Student: The target is the putative ribosomal N-acetyltransferase YdaF from Eubacteriales, possibly just one domain of it.
Target sequence: MDHKGTVTLETERLQLRRFTEEDADVNVTGQLLAGWGRRYEEKAYYNWAIVLKELDEPIGNISVLKLNDRTEAAYVGYCMGRQWWGREIMPEALHRVIAFLFCEVGVNRIAACHDSDNPKSGRVMDKAGMKQEGVLRQEGINSQGICDIVWHGILRREFRTW
The binder is a 66-residue miniprotein.
Starting design: SSLQEFLIKGGPKSLEEVREILIKYAKEQGYEKAAEILEKNPEKFALFMMLYPQASFEEMLEVLSQ

The two are predicted to dock like this:
Amino acid sequence: MDHKGTVTLETERLQLRRFTEEDADVNVTGQLLAGWGRRYEEKAYYNWAIVLKELDEPIGNISVLKLNDRTEAAYVGYCMGRQWWGREIMPEALHRVIAFLFCEVGVNRIAACHDSDNPKSGRVMDKAGMKQEGVLRQEGINSQGICDIVWHGILRREFRTW
Amino acid sequence: SSLQEFLIKGGPKSLEEVREILIKYAKEQGYEKAAEILEKNPEKFALFMMLYPQASFEEMLEVLSQ
Repeated sequence: MDHKGTVTLETERLQLRRFTEEDADVNVTGQLLAGWGRRYEEKAYYNWAIVLKELDEPIGNISVLKLNDRTEAAYVGYCMGRQWWGREIMPEALHRVIAFLFCEVGVNRIAACHDSDNPKSGRVMDKAGMKQEGVLRQEGINSQGICDIVWHGILRREFRTW
Repeated sequence: SSLQEFLIKGGPKSLEEVREILIKYAKEQGYEKAAEILEKNPEKFALFMMLYPQASFEEMLEVLSQ
């Protein structure tokens, strides 16, 4: 693997870029911003603002939440404002990040999960080319309590046949 | 447990849900000051907290308490 850090990525509708102080409310978070710019200096740190080009404003994020160096695996998470759901935006962003992680970073496996109460997240992962791999019963917590966790994954060899 | 593990497991559906979950866990861990900060700063603060997806929950609360 050759980690690149949070480099700017582009799609037709989206810019995936680093968060900036302008994206955060400086009055609320000014003292909390100490050291945060240094996270982006880390080559294994991946946290993109999802920017819809026509708005030029962040609408969500996508990030690598965990790395496993032994299996060369990246665990991806994402969140987006509910008003933007159902427009195929998150599948577009996720697909672009998958391509980057396989082609430029050289990971072998990319995984993501969602709770069973959020089937829309599973459809996002499927549209991005990931496959459901299993359900871990009562392994997670959401706002309603204990829930089942649904895992999706994609391997490097599967990406090469897209 | 870390914030990273929390965000991976159960994956939040919206920024509002992230904020609600963080408030709940801050109270459960006894971080009253951090819970107040999260309550008073709605969706902007939830998005802000996503800038630290790899921080531990304890690290995040420590920063918020300063």
What does the site look like?

Tutor: It mixes greasy and polar ground. The target's Phe19, Leu32, Leu33 and Trp36 offer hydrophobic surface, with acidic Asp23 and Asp25 close by in sequence. Strand residues such as Asn47, Asn61, Tyr78 and Cys79 add exposed edges, and a loop from Glu139 to Ser143 lies at the site too. The binder's helix 4 and the loop after it face the greasy part, while helix 2 reaches Cys79 and Ser143. Structures and changes in binding alike are computed here, not measured, so whether any design truly binds is unknown.

Student: The first step has three edits: Leu3Met in helix 1, Pro12Ala in a short strand and Met49Tyr in helix 4. What did the old residues touch?

Tutor: Leu3 and Met49 have no steady contact, and Pro12 only grazes the target's Tyr78. Predicted binding is unchanged, so the starting design remains the best design so far. Ala12 loses that light touch, Tyr49 just reaches Val28, and the whole pose differs, which makes single contacts hard to interpret.

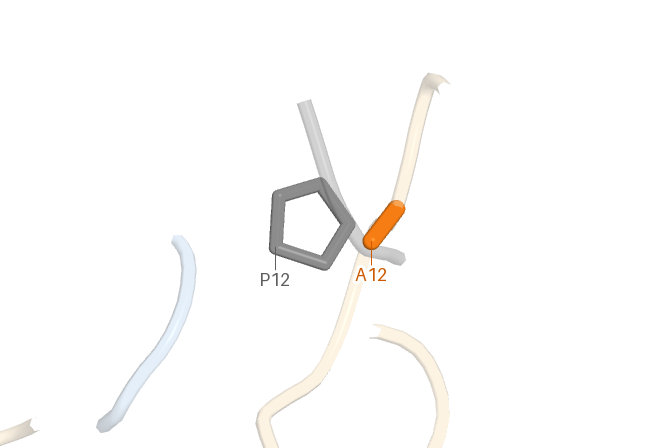
Close-up of Pro12Ala, with the old side chain in gray and the new one in orange; no target residue, which would be blue, is close enough to be drawn. Dashes in these pictures mark polar contacts in a single prediction; a bond that most other predictions lack is treated as absent in the text.

Student: Next, Lys9Phe in a loop and Leu47Lys in helix 4, again on the starting design?

Tutor: Lys9 forms a salt bridge with the target's Glu139, while Leu47 touches nothing steadily. The pair leaves predicted binding level, and neither edit is kept. Phe9 finds only faint contacts, around Cys113 and Glu139, but Lys47 gains a salt bridge with Asp25. Perhaps one charge pair simply replaces another.

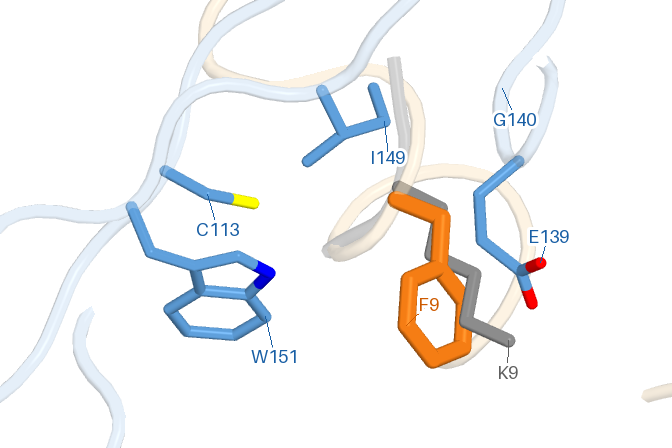
Close-up of Lys9Phe, with the target's Cys113, Glu139, Gly140, Ile149 and Trp151.

Student: What about Tyr25Pro in helix 2, Leu47Ile in helix 4 and Pro53Arg in the loop after it?

Tutor: Only Pro53 has a steady partner, the target's Asn47. The step is computed to be highly unfavorable, and the best design so far stands. The model no longer places the binder with confidence, so there are no new contacts to read. Proline tends to disrupt helices, which may matter at position 25, but the three edits can't be separated.

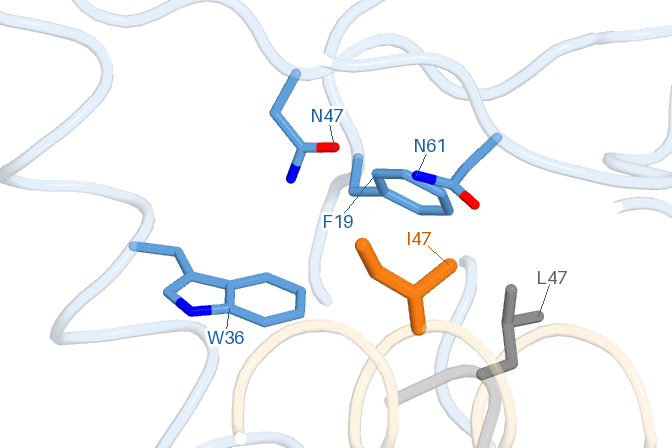
Close-up of Leu47Ile, with the target's Phe19, Trp36, Asn47 and Asn61.

Student: Then Leu47Lys and Met49Tyr in helix 4, with Tyr52Ala in the loop that follows?

Tutor: Tyr52 lies against the target's Trp36; the other two old residues lack steady contacts. This combination is superior by the score, and all three edits are carried forward. Lys47 now sits lightly by Asp23 and Ala24, Tyr49 packs against Cys79, and the smaller Ala52 still meets Trp36. Leu51's backbone also gains a hydrogen bond to Asn47, though Pro53 loses its packing there. A positive charge near acidic residues is plausibly helpful, but the credit is shared.

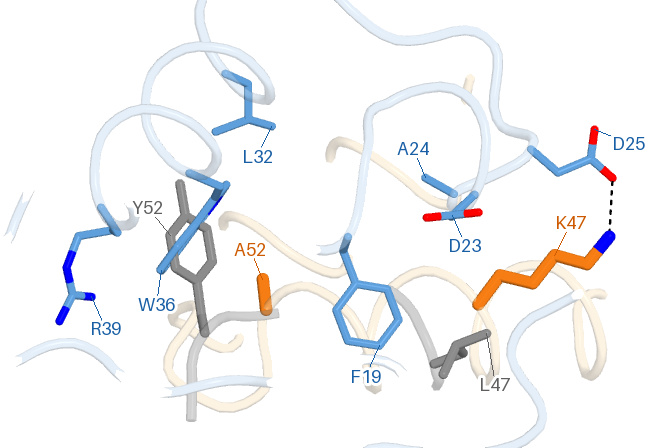
Close-up of Tyr52Ala and Leu47Lys, with the target's Phe19, Asp23, Ala24, Asp25, Leu32, Trp36 and Arg39.

Student: On that design, what happens with Leu3Met, Lys9Phe and Pro12Ala together?

Tutor: Leu3 is still idle and Lys9 makes only light contacts near Glu139. Pro12 is busier in this pose: it packs against the target's Tyr78, His114 and Met125, and its backbone bonds to Asn118. The predicted effect is positive, so these three edits join the best design so far. Phe9 now packs on Trp151, a natural match of aromatic with aromatic, and Ala12 keeps most of what Pro12 had. Which edit matters most is unresolved.

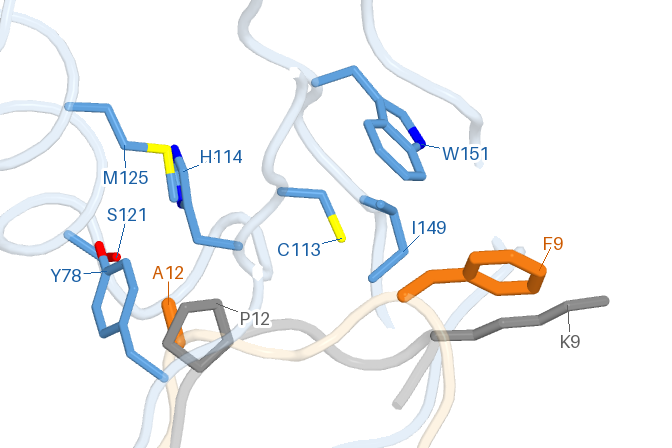
Close-up of Pro12Ala and Lys9Phe, with the target's Tyr78, Cys113, His114, Ser121, Met125, Ile149 and Trp151.

Student: Now Val18Trp in helix 2, Met50Tyr in helix 4 and Val63Asn in helix 5?

Tutor: Val18 skims the target's Cys79. Met50 packs on Phe19, Gly60 and Asn61, with a backbone hydrogen bond to Asn47, and Val63 rests on Val26 and Leu32. Predicted binding is sharply reduced, and the edits are dropped. Tyr50 bonds to the backbone of Ile59 but the link to Asn47 goes; Asn63 bonds to Thr29 yet puts a polar group against greasy Leu32. New hydrogen bonds evidently don't make up for the other changes.

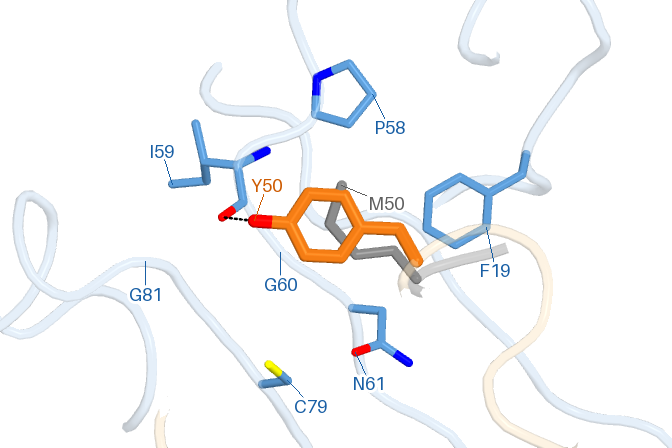
Close-up of Met50Tyr, with the target's Phe19, Pro58, Ile59, Gly60, Asn61, Cys79 and Gly81.

Student: How about Phe9Glu in the loop, Leu15Ile in helix 2 and Leu51Ile in helix 4?

Tutor: Phe9 packs on the target's Trp151. Leu15 covers Cys79 and Met80 and pairs with Met80 backbone to backbone, while Leu51 meets Phe19 and Leu33 and its backbone bonds to Asn47. By the score the trio is inferior, so nothing is kept. Glu9 barely brushes Cys113, and both backbone bonds, at 15 and 51, disappear. A charged side chain is a poor substitute for Phe beside Trp151, which may be part of the loss.

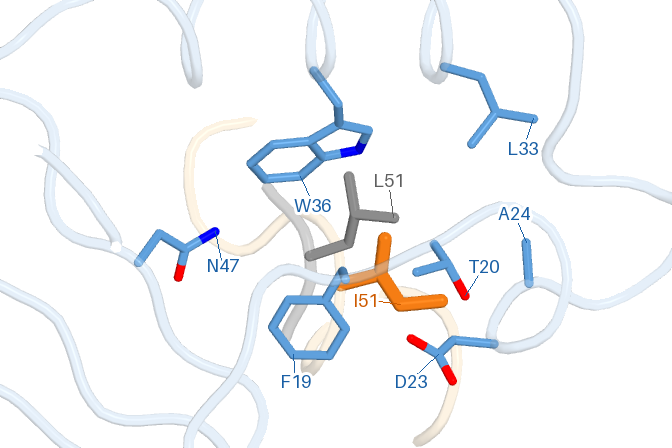
Close-up of Leu51Ile, with the target's Phe19, Thr20, Asp23, Ala24, Leu33, Trp36 and Asn47.

Student: Suppose Ser2Asp, near the start of the chain, comes with Ala52Tyr, which restores the original tyrosine?

Tutor: Ser2 touches nothing steadily, and Ala52 packs on the target's Trp36. Predicted binding is reduced; Ala52 and Ser2 stay. Tyr52 also packs on Trp36, but Phe48 loses Leu33 and Gln4 loses Leu65. The larger ring may crowd its neighbors, though that is only a guess.

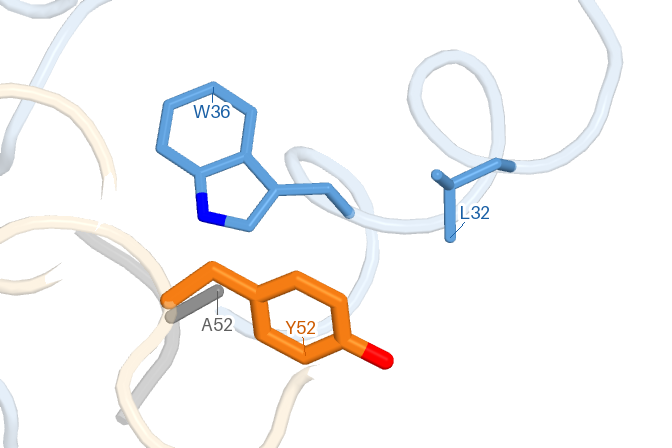
Close-up of Ala52Tyr, with the target's Leu32 and Trp36.

Student: And Ala52Tyr with Leu7Gly in helix 1 instead?

Tutor: Leu7 has no steady contact with the target, and Ala52 is on Trp36 as before. This too is computed to be unfavorable, and the best design so far is unaltered. Tyr52 holds Trp36, while Phe48 and Leu51 both come away from Leu33. Glycine also makes helices more flexible, so position 7 may share the blame.

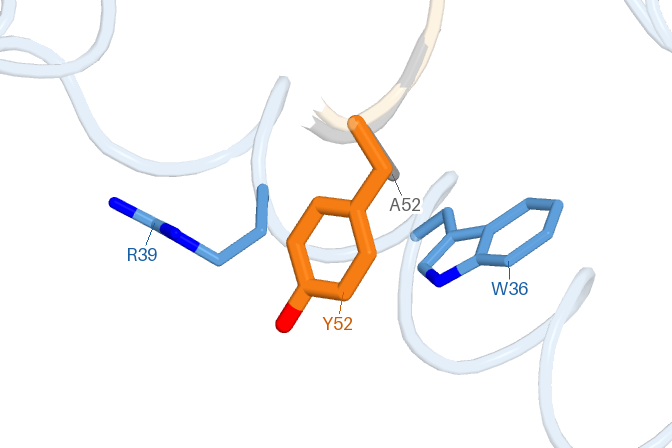
Close-up of Ala52Tyr, with the target's Trp36 and Arg39.

Student: Does it matter if the partner is Phe6Asp, also in helix 1?

Tutor: Phe6 only brushes the target's Ile141, and Ala52 still covers Trp36. The predicted effect is negative, and neither edit is adopted. Asp6 touches nothing; Tyr52 stays on Trp36, but Met50 loses its backbone bond to Asn47 and its packing on Asn61. The contacts don't show which edit causes this.

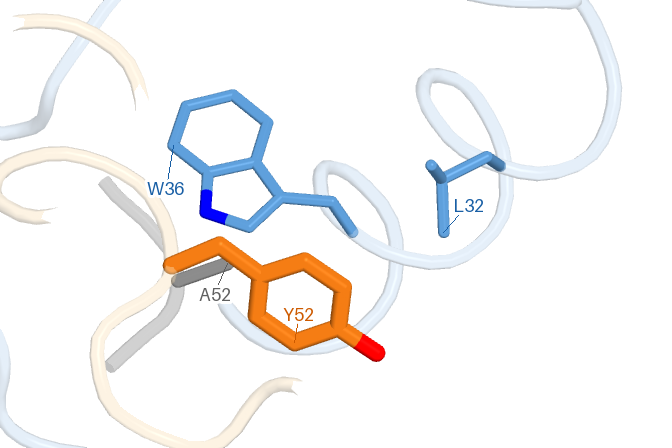
Close-up of Ala52Tyr, with the target's Leu32 and Trp36.

Student: One more pairing: Ala52Tyr with Val18Ser in helix 2?

Tutor: Val18 lightly touches the target's Cys79, and Ala52 packs on Trp36. The result is again inferior by the score, so both old residues remain. Ser18 makes no steady contact, the pose shifts, and the backbone bonds from Leu15 to Met80 and Leu51 to Asn47 are lost. Tyr52 still packs on Trp36, so that contact alone doesn't explain the drop.

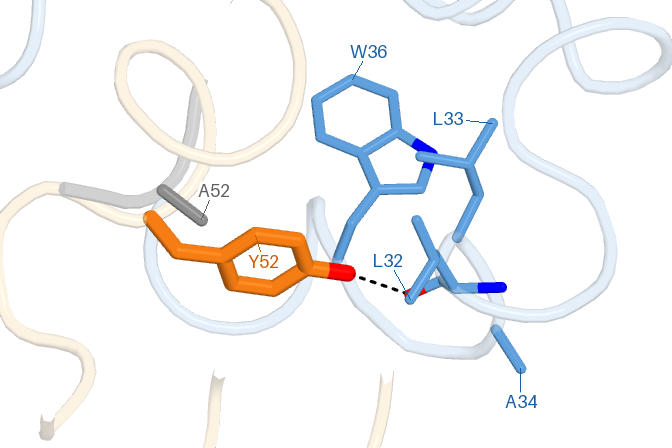
Close-up of Ala52Tyr, with the target's Leu32, Leu33, Ala34 and Trp36.

Student: What do Glu16Val in helix 2 and Leu51Val in helix 4 do?

Tutor: Glu16's side chain bonds to the backbone of the target's Arg82. Leu51 packs on Phe19 and Leu33, with its backbone bonded to Asn47. Predicted binding is greatly reduced, and the edits are discarded. Val16 can't form that hydrogen bond, and Val51 reaches Phe19, Asp23 and Ala24 but loses Leu33 and Asn47. Either loss could contribute.

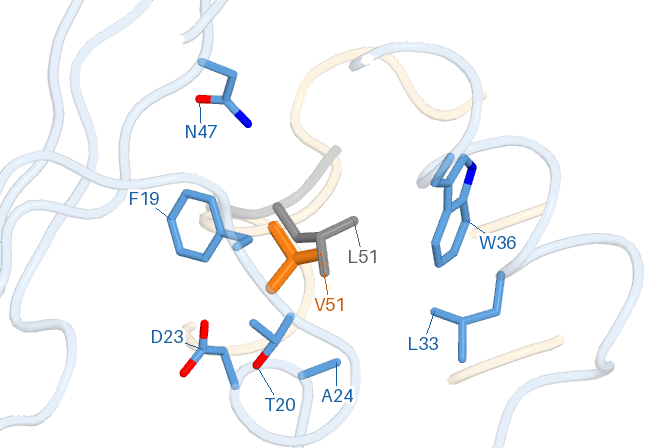
Close-up of Leu51Val, with the target's Phe19, Thr20, Asp23, Ala24, Leu33, Trp36 and Asn47.

Student: Now Ile21Val in helix 2, and a larger residue at 51, Leu51Phe?

Tutor: Ile21 packs on the target's Ile141, Asn142 and Ser143; Leu51 has the contacts just described. Together they are computed to be favorable, and both enter the best design so far. Phe51 spans Phe19, Thr20, Ala24, Leu33 and Trp36 and keeps the backbone bond to Asn47. Val21 retains only Asn142. The broad aromatic ring probably helps, though no step tests it alone.

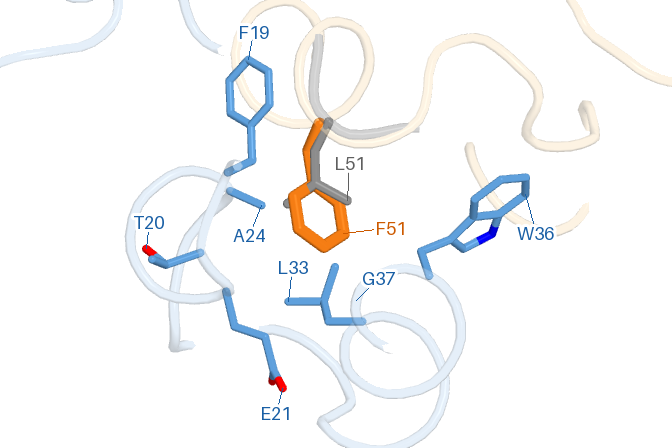
Close-up of Leu51Phe, with the target's Phe19, Thr20, Glu21, Ala24, Leu33, Trp36 and Gly37.

Student: What if Phe51Leu reverses that, alongside Ile8Val in a loop and Lys44Asn in helix 4?

Tutor: Ile8 packs on the target's Gly140 and Ile141, Lys44 hovers near Asp25 and Val28, and Phe51 has its wide set of partners. Predicted binding falls heavily, so all three old residues stay. Leu51 keeps only Phe19 and Leu33, Val8 barely reaches Ile141, and Asn44 packs on Val28. Less greasy contact is a likely factor.

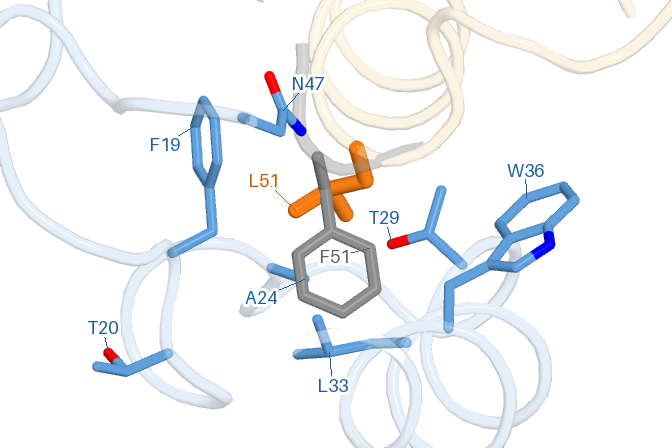
Close-up of Phe51Leu, with the target's Phe19, Thr20, Ala24, Thr29, Leu33, Trp36 and Asn47.

Student: Could Ala52Gln in the loop work, with Glu62Ala in helix 5?

Tutor: Ala52 packs on the target's Trp36, and Glu62 lies against Leu32. The pair is far inferior by the score and is not kept. Gln52 still packs on Trp36, but Ala62 touches nothing, and Phe48 trades Leu32 and Leu33 for Trp36. Both edits may weaken the cover over Leu32.

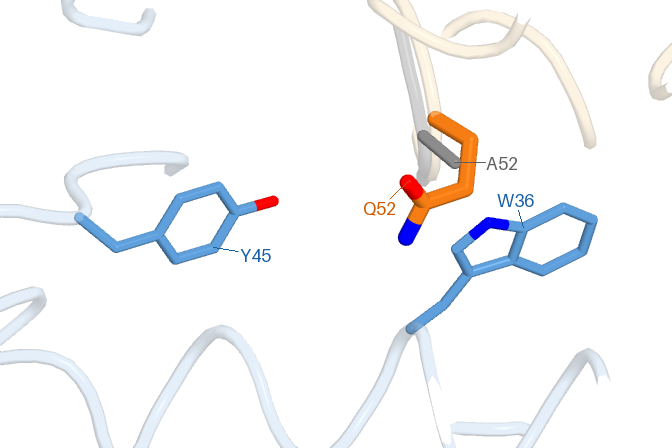
Close-up of Ala52Gln, with the target's Trp36 and Tyr45.

Student: And Phe9Met in the loop, with Lys47Glu and Phe51Ile in helix 4?

Tutor: Phe9 now has only a faint contact with the target's Cys113, Lys47 packs on Ala24, and Phe51 is as before. The predicted effect is negative, so the best design so far holds. Met9 does no more than Phe9 did, Glu47 sits near Asp25, and Ile51 gives up Ala24, Leu33 and Trp36. Like charges repel, which makes Glu47 a plausible culprit alongside the smaller residue at 51.

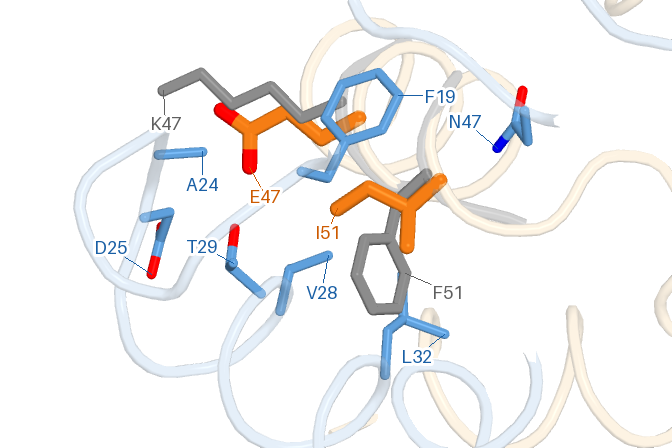
Close-up of Phe51Ile and Lys47Glu, with the target's Phe19, Ala24, Asp25, Val28, Thr29, Leu32 and Asn47.

Student: Finally, Ala12His in the strand, Phe51Tyr in helix 4 and Ala55Ser in the loop?

Tutor: Ala12 packs on the target's Tyr78 and has backbone bonds to Cys113 and Asn118; Ala55 packs on Trp36, as does Phe51 among others. Predicted binding is much reduced, and none of the edits is kept. His12 adds Trp85 and Ser121, and Tyr51 loses only Leu33, while Ser55 hardly meets Trp36. Added polarity on greasy ground may count against the step, but the contacts don't fully explain so large a fall.

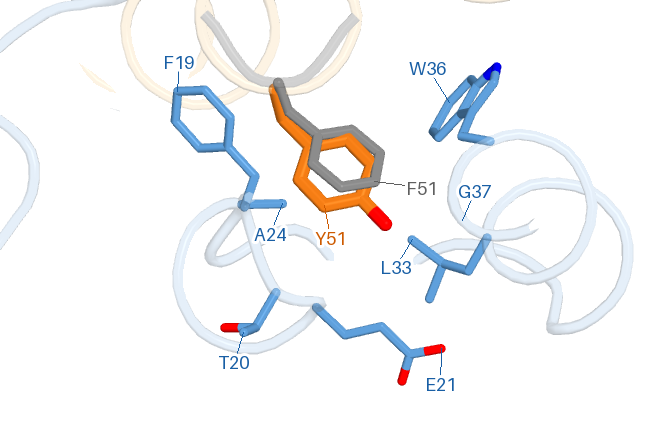
Close-up of Phe51Tyr, with the target's Phe19, Thr20, Glu21, Ala24, Leu33, Trp36 and Gly37.

Student: So which design comes out on top?

Tutor: The one reached with Ile21Val and Leu51Phe. It also carries Leu3Met, Lys9Phe, Pro12Ala, Leu47Lys, Met49Tyr and Tyr52Ala, and its predicted binding is far better than the starting design's.
Final design: SSMQEFLIFGGAKSLEEVREVLIKYAKEQGYEKAAEILEKNPEKFAKFYMFAPQASFEEMLEVLSQ

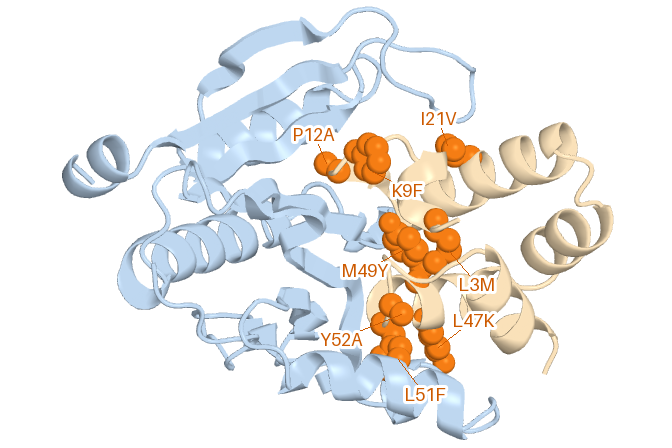
The whole final complex, with the target in pale blue, the binder in pale orange and the side chains that differ from the start as orange spheres.

Student: What does this target want from a binder?

Tutor: The predictions favor a greasy helix 4 against the target's Phe19, Leu32, Leu33 and Trp36. Position 51 looks best as Phe: steps that put Leu, Ile or Tyr in its place all fall, though always with other edits. Position 52 favors small Ala; Tyr loses with four different partners, and Gln also fares badly in its one step. Near Asp23 and Asp25, position 47 suits Lys and should probably not be acidic. Met50 and Val63 seem worth keeping, as does Glu16, which bonds to Arg82's backbone, but each was tested only in company. Position 12 accepts Ala, while His came with a large drop. At position 9, Phe is level in one step and part of a gain in another; Glu and Met appear only in losing sets. What to avoid, then, is bulk at 52, negative charge at 47, and trading greasy contacts for polar ones around Leu32 and Leu33.